Q: The target is a DUF3617 domain-containing protein from an unclassified Sphingomonas, possibly just one domain: MNRIALAPIALAFALAACNQGPSVSLTNASPEEVAKAVDKAGANQKMKPGQWELKLEVIEIEGPGITPDMQAAMKAQGSRTDSKCVTKEDVDKPMSEILAGAPSSQCKFSKYSIQGGKVESEMSCPGPGGAMTIKSDATYTDESITAVAETNMTMPTGKAHSKMRISGKRTGECTTPAAPAKK

The starting design is a 71-residue minibinder: MSEEERREIEEFKEEFRYLWQPIVMVVRHVFAALGFGPDLEEIERQFEEFFERMFREFVERVKREEEKRKR

Predicted structure:
């Protein structure tokens, strides 16, 4: 009975365990608390440096005074594609450093999670016309990301809604110079 | 353009700021966790220019409809 080949089974279990990356799960957290938790977990070292194509797409945009013709024009005009050289310095920056000087808001994340190559967030912000909610979902690998962000706001004049897709894909080594530091 | 038209365009852009500003905030947080992202200031500028064009087209459309009613 030479069926003591338990190593293949053990390797299979080890491989399954190795597919879990760093994780973050927060509820009712400030943007600062989220950034600190992400940095502490080391979850901000996911992307390979290199040449990246970045795409922004307007999927839905609705609100008081927006006609169907305006919607179509917004979708057609709002899409863009950029290509940029992403350096190791870029991907090594901590989230708290990148968010320093972002609008200090009364926003709270009712949910923020990173697990298994997936980021989910739900954020609520007070606004001039009432509370707004922002949901985002992202799926990533070390060479790609797709994120969808959806915003809903109730206003005295009606409801406003927007949805955007943001995507990125590494295409290889840098072929353009790294962008200068922005001020 | 006139000073009044400039003011109306800025008011229009302010109303639609609520459609794209929250998206920029989320995009910033998502890409910040990854260590890079698109140029958010350029994206905001392009949205403002786009909405400005949309407002001008809207005003022209209203003027054409008013001229049709006078005929």
């Amino acid at each position: 009975m030479n069926r003591i080949a338990l190593a293949p089974i053990a390797l299979a279990f080890a491989l399954a365990a190795c597919n879990q990356g760093p994780s973050v799960s927060l509820t009712n957290a400030s943007p600062e608390e989220v950034a600190k938790a992400v940095d502490k977990a080391g979850a901000n070292q996911k992307m390979k440096p290199g040449q990246w194509e970045l795409k922004l797409e307007v999927i839905e945009i609705e609100g008081p005074g927006i006609t169907p013709d305006m919607q179509a024009a917004m979708k057609a005009q709002g899409s863009r594609t950029d290509s940029k050289c992403v350096t190791k310095e870029d991907v090594d920056k901590p989230m708290s450093e990148i968010l320093a000087g972002a609008p200090s808001s009364q926003c709270k994340f009712s949910k923020y999670s990173i697990q298994g190559g997936k980021v989910e967030s739900e954020m609520s912000c007070p606004g001039p016309g009432g509370a707004m909610t922002i949901k985002s979902d992202a799926t990533y690998t070390d060479e790609s990301i797709t994120a969808v962000a959806e915003t809903n706001m109730t206003m005295p004049t009606g409801k406003a809604h927007s949805k955007m897709r943001i995507s990125g894909k590494r295409t290889g080594e840098c072929t353009t110079p790294a962008a200068p530091a922005k001020k | 353009m006139s000073e009044e038209e400039r003011r109306e365009i800025e008011e229009f852009k302010e109303e639609f700021r609520y459609l794209w500003q929250p998206i920029v905030m989320v995009v910033r947080h998502v890409f910040a966790a990854l260590g890079f992202g698109p140029d958010l200031e350029e994206i905001e500028r392009q949205f403002e220019e786009f909405f400005e064009r949309m407002f001008r087209e809207f005003v022209e459309r209203v003027k054409r409809e008013e001229e049709k009613r006078k005929r």

How does it sit?

A: Every structure and binding effect here is a computed prediction, with nothing measured. Both binder helices lie against the target. The first sets L19 against target I61 and A160, and F31 against target I145 and I166. The connecting loop brings F36 to target M47, while the second helix lays phenylalanines along target L56, I61 and M74.

Q: Give me a call on Y18A in the binder's first helix: keep, cut, or indifferent?

A: Indifferent; predicted binding is flat. Tyrosine touches target P128 and M153, whereas alanine reaches only M153, so the ring seems dispensable. The starting design remains our template, the best so far, on which each round builds.

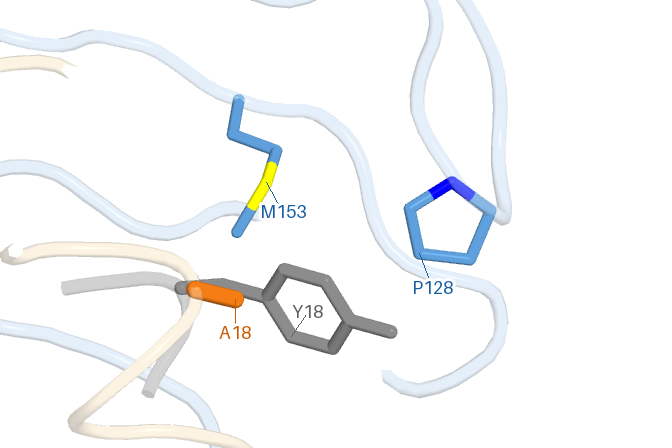
Y18A near target P128 and M153, with the old side chain gray, the new one orange and target residues blue. Here and below, any dashes link polar atoms that lie close in one sampled model; a bond that most other predictions lack is treated as absent in the text.

Q: Up, down, or flat: binding after D39N in the loop?

A: Flat, by prediction, so the template stays. Neutral asparagine gives up a salt bridge to target K182 and rests against target K84, suggesting the charge is not essential.

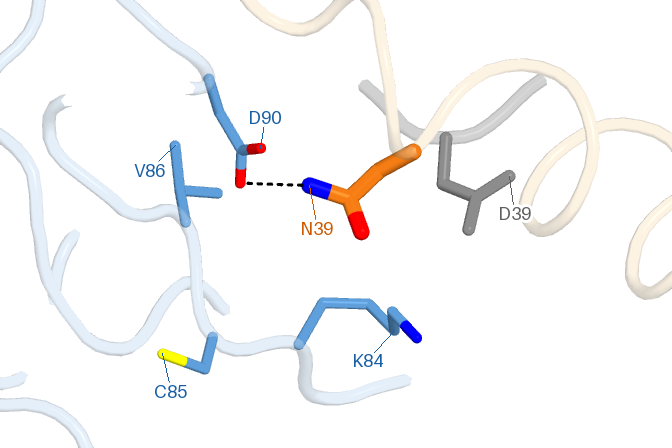
D39N near target K84, C85, V86 and D90, with the old binder overlaid on the new pose.

Q: Does the L19N variant hold on to the target more tightly?

A: Seemingly not; its predicted grip loosens, and leucine stays. L19 lies against target I61 and A160, its backbone hydrogen-bonded to target S162. The variant cannot be placed reliably, but a polar amide probably suits that greasy patch poorly.

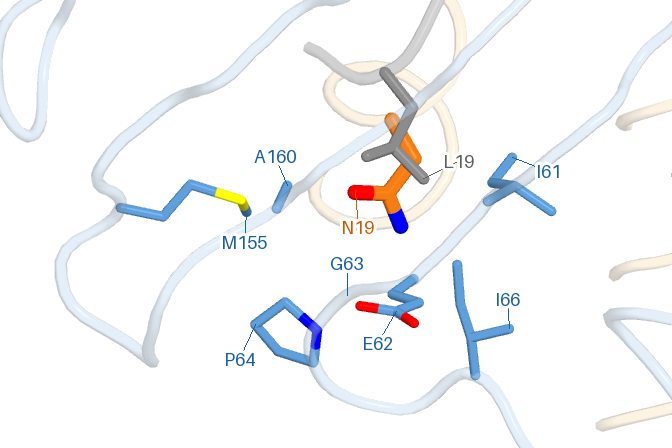
L19N near target I61, I66, M155 and A160.

Q: What's your call on A32V with R53Q, one in each helix?

A: Cut; predicted binding worsens. A32 nestles among target M95, I98 and L99, while R53 only grazes target Q77. Valine may crowd that snug site, but without a trustworthy structure or separate variants, neither substitution can be blamed.

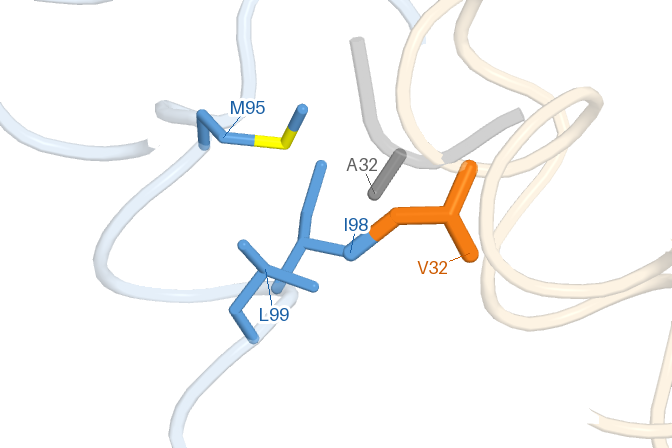
A32V near target M95, I98 and L99.

Q: Up, down, or flat after E15L with Q46F?

A: Up, as modelled, and both enter the template. In the first helix, E15 has no stable partner, whereas leucine reaches target I66 and M155. In the second, Q46 trades a hydrogen bond to target R80 for a ring lying against target L56, G78, S79, R80 and M164. Both plausibly bury more nonpolar surface, though their shares cannot be separated.

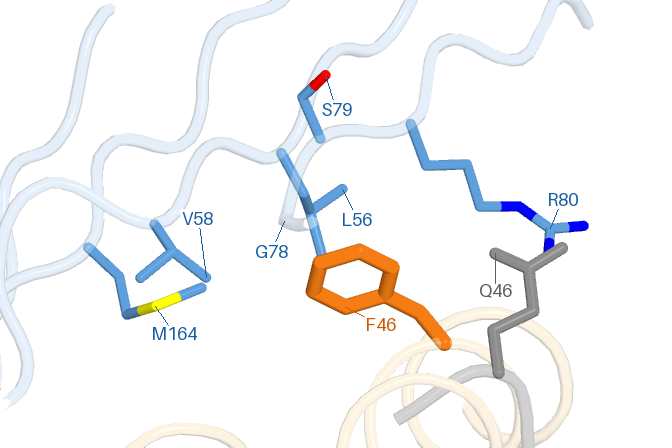
Q46F near target L56, G78, S79, R80 and M164.

Q: Does the variant with F12M and F36Y hold on more tightly?

A: Seemingly yes; it is predicted to bind better and becomes the template. Position 12, in the first helix, shifts from target M70 to target G65 and I66. In the loop, tyrosine keeps target M47 but loses target W52 and V86. Flexible methionine may fit the target better, or the hydroxyl may help; this round cannot say which.

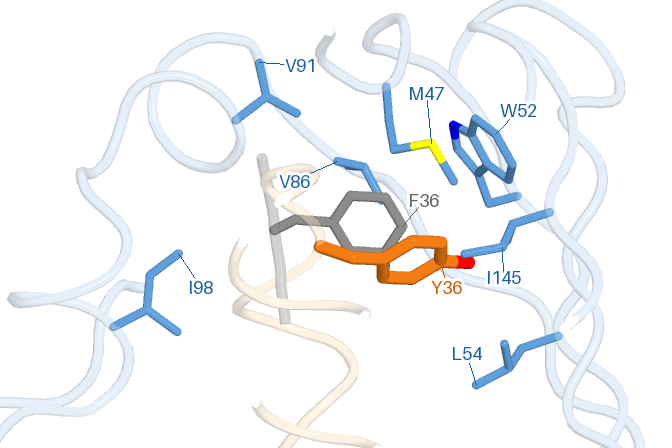
F36Y near target M47, W52, L54 and V86.

Q: Keep, cut, or indifferent on F47Y in the second helix?

A: Indifferent; computed binding is level, so F47 stays. Either ring touches target L56 and M164, and tyrosine adds a hydrogen bond to the backbone of target G78. That bond may merely repay the cost of stripping water from the hydroxyl.

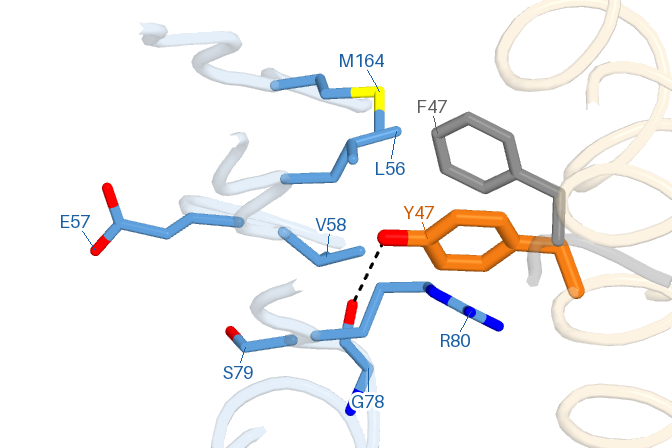
F47Y near target L56, G78 and M164.

Q: Which way does binding go after L19V with A33D?

A: Sharply down in the prediction, so both are dropped. In the template's first helix, L19 meets target M153, H161 and S162, and A33 meets target M95. The variant has no dependable placement. Valine's shorter reach or a charge beside methionine could each be responsible.

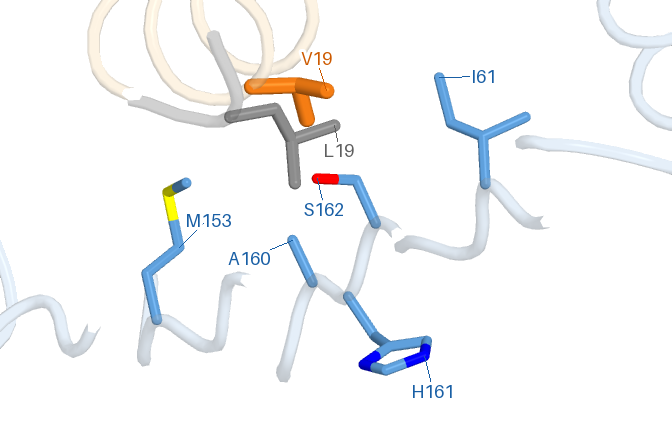
L19V near target I61, M153, H161 and S162.

Q: Does pairing L34F with F58A tighten the hold?

A: Seemingly not; the modelled grip loosens, and the template stands. At the end of the first helix, F34 keeps leucine's contacts with target M47, Y140 and I145 and adds target K46 and W52. In the second, A58 almost lets go of target M70. That loss may outweigh the additions, or the new ring may fit awkwardly.

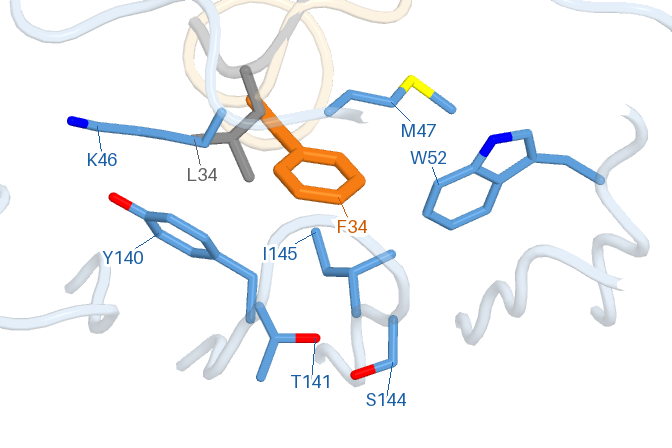
L34F near target K46, M47, W52, Y140 and I145.

Q: Your call on V30T in the first helix?

A: Keep; predicted binding improves, making this the template. Threonine resembles valine in shape, and both touch target V119. Nearby, I23 gains target S162 and V26 gains target S136. The helix may settle differently, but the contact at position 30 does not explain the gain.

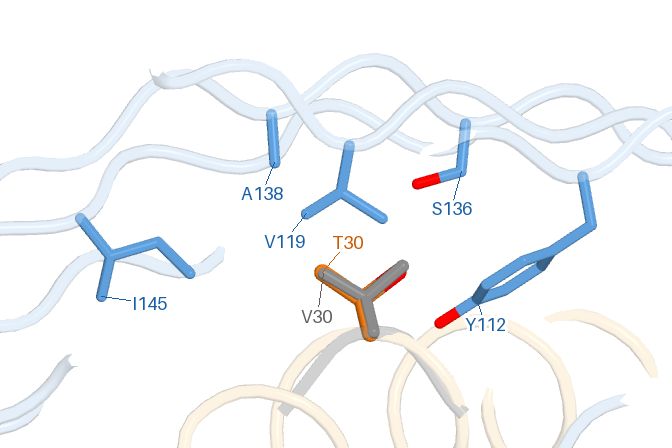
V30T near target Y112, V119 and S136.

Q: Up, down, or flat after the reversal Y36F?

A: Down, by prediction, so tyrosine stays. In this template it touches target M47, W52, L54 and V86, while phenylalanine misses L54. This round isolates the hydroxyl, which may help seat the ring, although no hydrogen bond from it is evident.

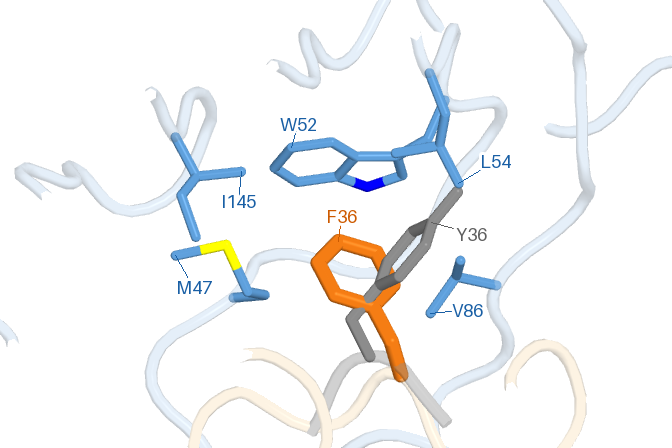
Y36F near target M47, W52, L54 and V86.

Q: Does the variant with L15N and L19M hold on more tightly?

A: Seemingly not; its predicted grip is far looser, and neither is kept. N15 loses leucine's contacts with target G63, I66 and M155, and M19 retains only target M153. Binder M12 also leaves target G65 and I66. This stretch seems to need its hydrophobic fit, though either substitution could be the cause.

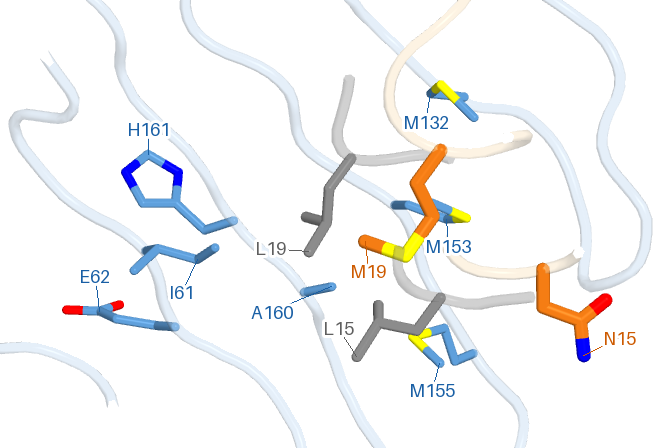
L19M and L15N near target I61, M153, M155 and H161.

Q: Give me a call on G37V in the loop.

A: Cut; computed binding worsens greatly. Glycine just brushes target I98, and valine presses against it, but binder F51 loses target I61 and M164. Glycine allows backbone angles that valine resists, so the substitution may distort the loop and displace the second helix.

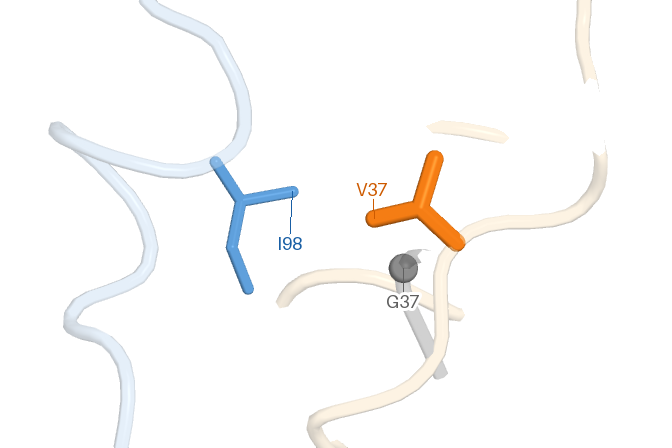
G37V near target I98.

Q: Up, down, or flat after P22S in the first helix?

A: Up, as modelled, and serine joins the template. Proline touches target M132 and I134, serine target M132 and T151. Binder V24 and M25 gain target P103, although L19 loses its backbone bond to target S162. Proline interrupts helical hydrogen bonding, so replacing it may let the helix lie more comfortably.

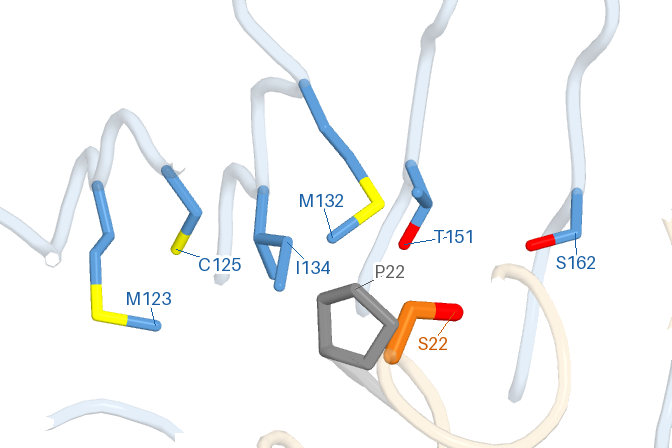
P22S near target M132, I134 and T151.

Q: Does F31H, in the same helix, give a tighter hold?

A: Seemingly not; the expected grip is much weaker, so F31 stays. Phenylalanine rests on target I166, whereas histidine meets target I98 instead, and neighbouring binder T30 loses its backbone bond to target Y140. A smaller, polar ring probably fills this hydrophobic site poorly.

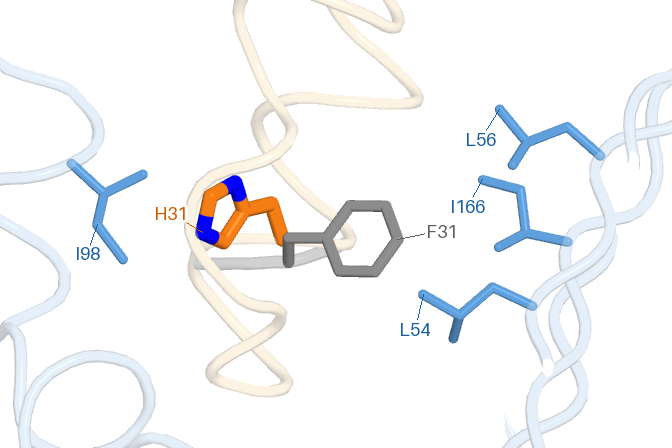
F31H near target L54, L56, I98 and I166.

Q: Keep, cut, or indifferent on R45E in the second helix?

A: Indifferent; predicted binding is flat, and the template is unchanged. Neither side chain makes lasting contact with the target, which probably explains why reversing the charge matters so little.

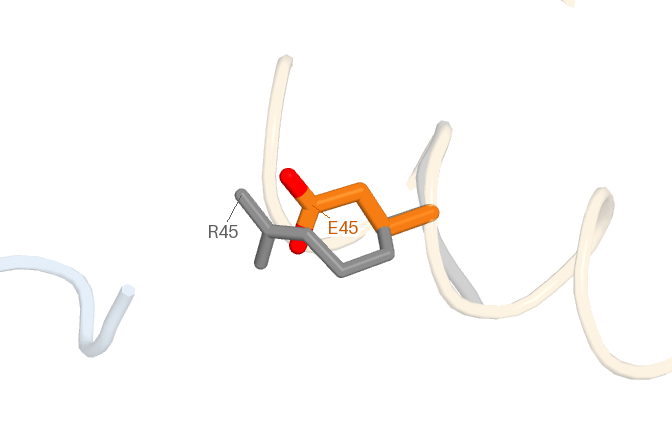
R45E, with no target residue close enough to be drawn.

Q: Which design comes out best overall?

A: The one carrying F12M, E15L, P22S, V30T, F36Y and Q46F. It is predicted to bind far better than the start, with a confidently modelled interface: MSEEERREIEEMKELFRYLWQSIVMVVRHTFAALGYGPDLEEIERFFEEFFERMFREFVERVKREEEKRKR

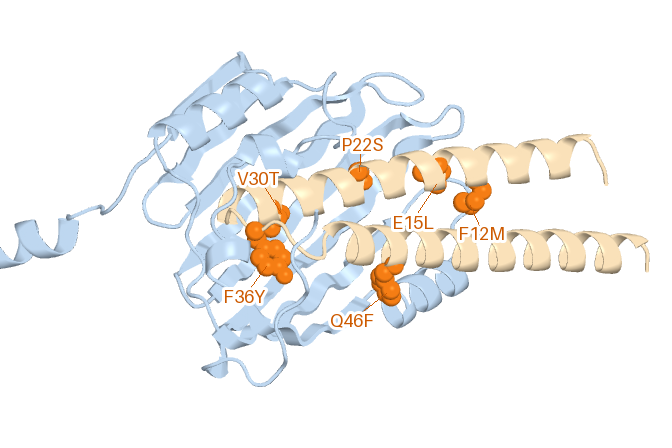
The final complex, with the target pale blue, the binder pale orange and side chains that differ from the start as orange spheres.

Q: So what does this target want from a binder?

A: The predictions favor broad hydrophobic coverage from both helices. In the first, that means leucine at 19 against target M153 and phenylalanine at 31 against target I166. M12 and L15 cover target I66, though each arrives with a partner and cannot claim sole credit. In the second helix, F46, also introduced in a pair, lies against target S79 and R80, while F47, F50, F51 and F58 cover the surface running from target L56 to M70 and M74.

They also favor hydroxyl-bearing side chains at particular places: serine over proline at 22, threonine over valine at 30, and tyrosine over phenylalanine at 36. The loop fares much better with glycine than valine at 37. Positions 18, 39, 45 and 47 tolerate the substitutions tried.

The predictions argue against polar replacements at 19 and 31. Less certainly, because the evidence comes from pairs, they discourage polarity at 15, extra bulk at 32 or 34, a charge at 33 and removing the ring at 58. Added contacts alone do not ensure better predicted binding; a side chain apparently has to suit both its patch of target and the binder's own backbone.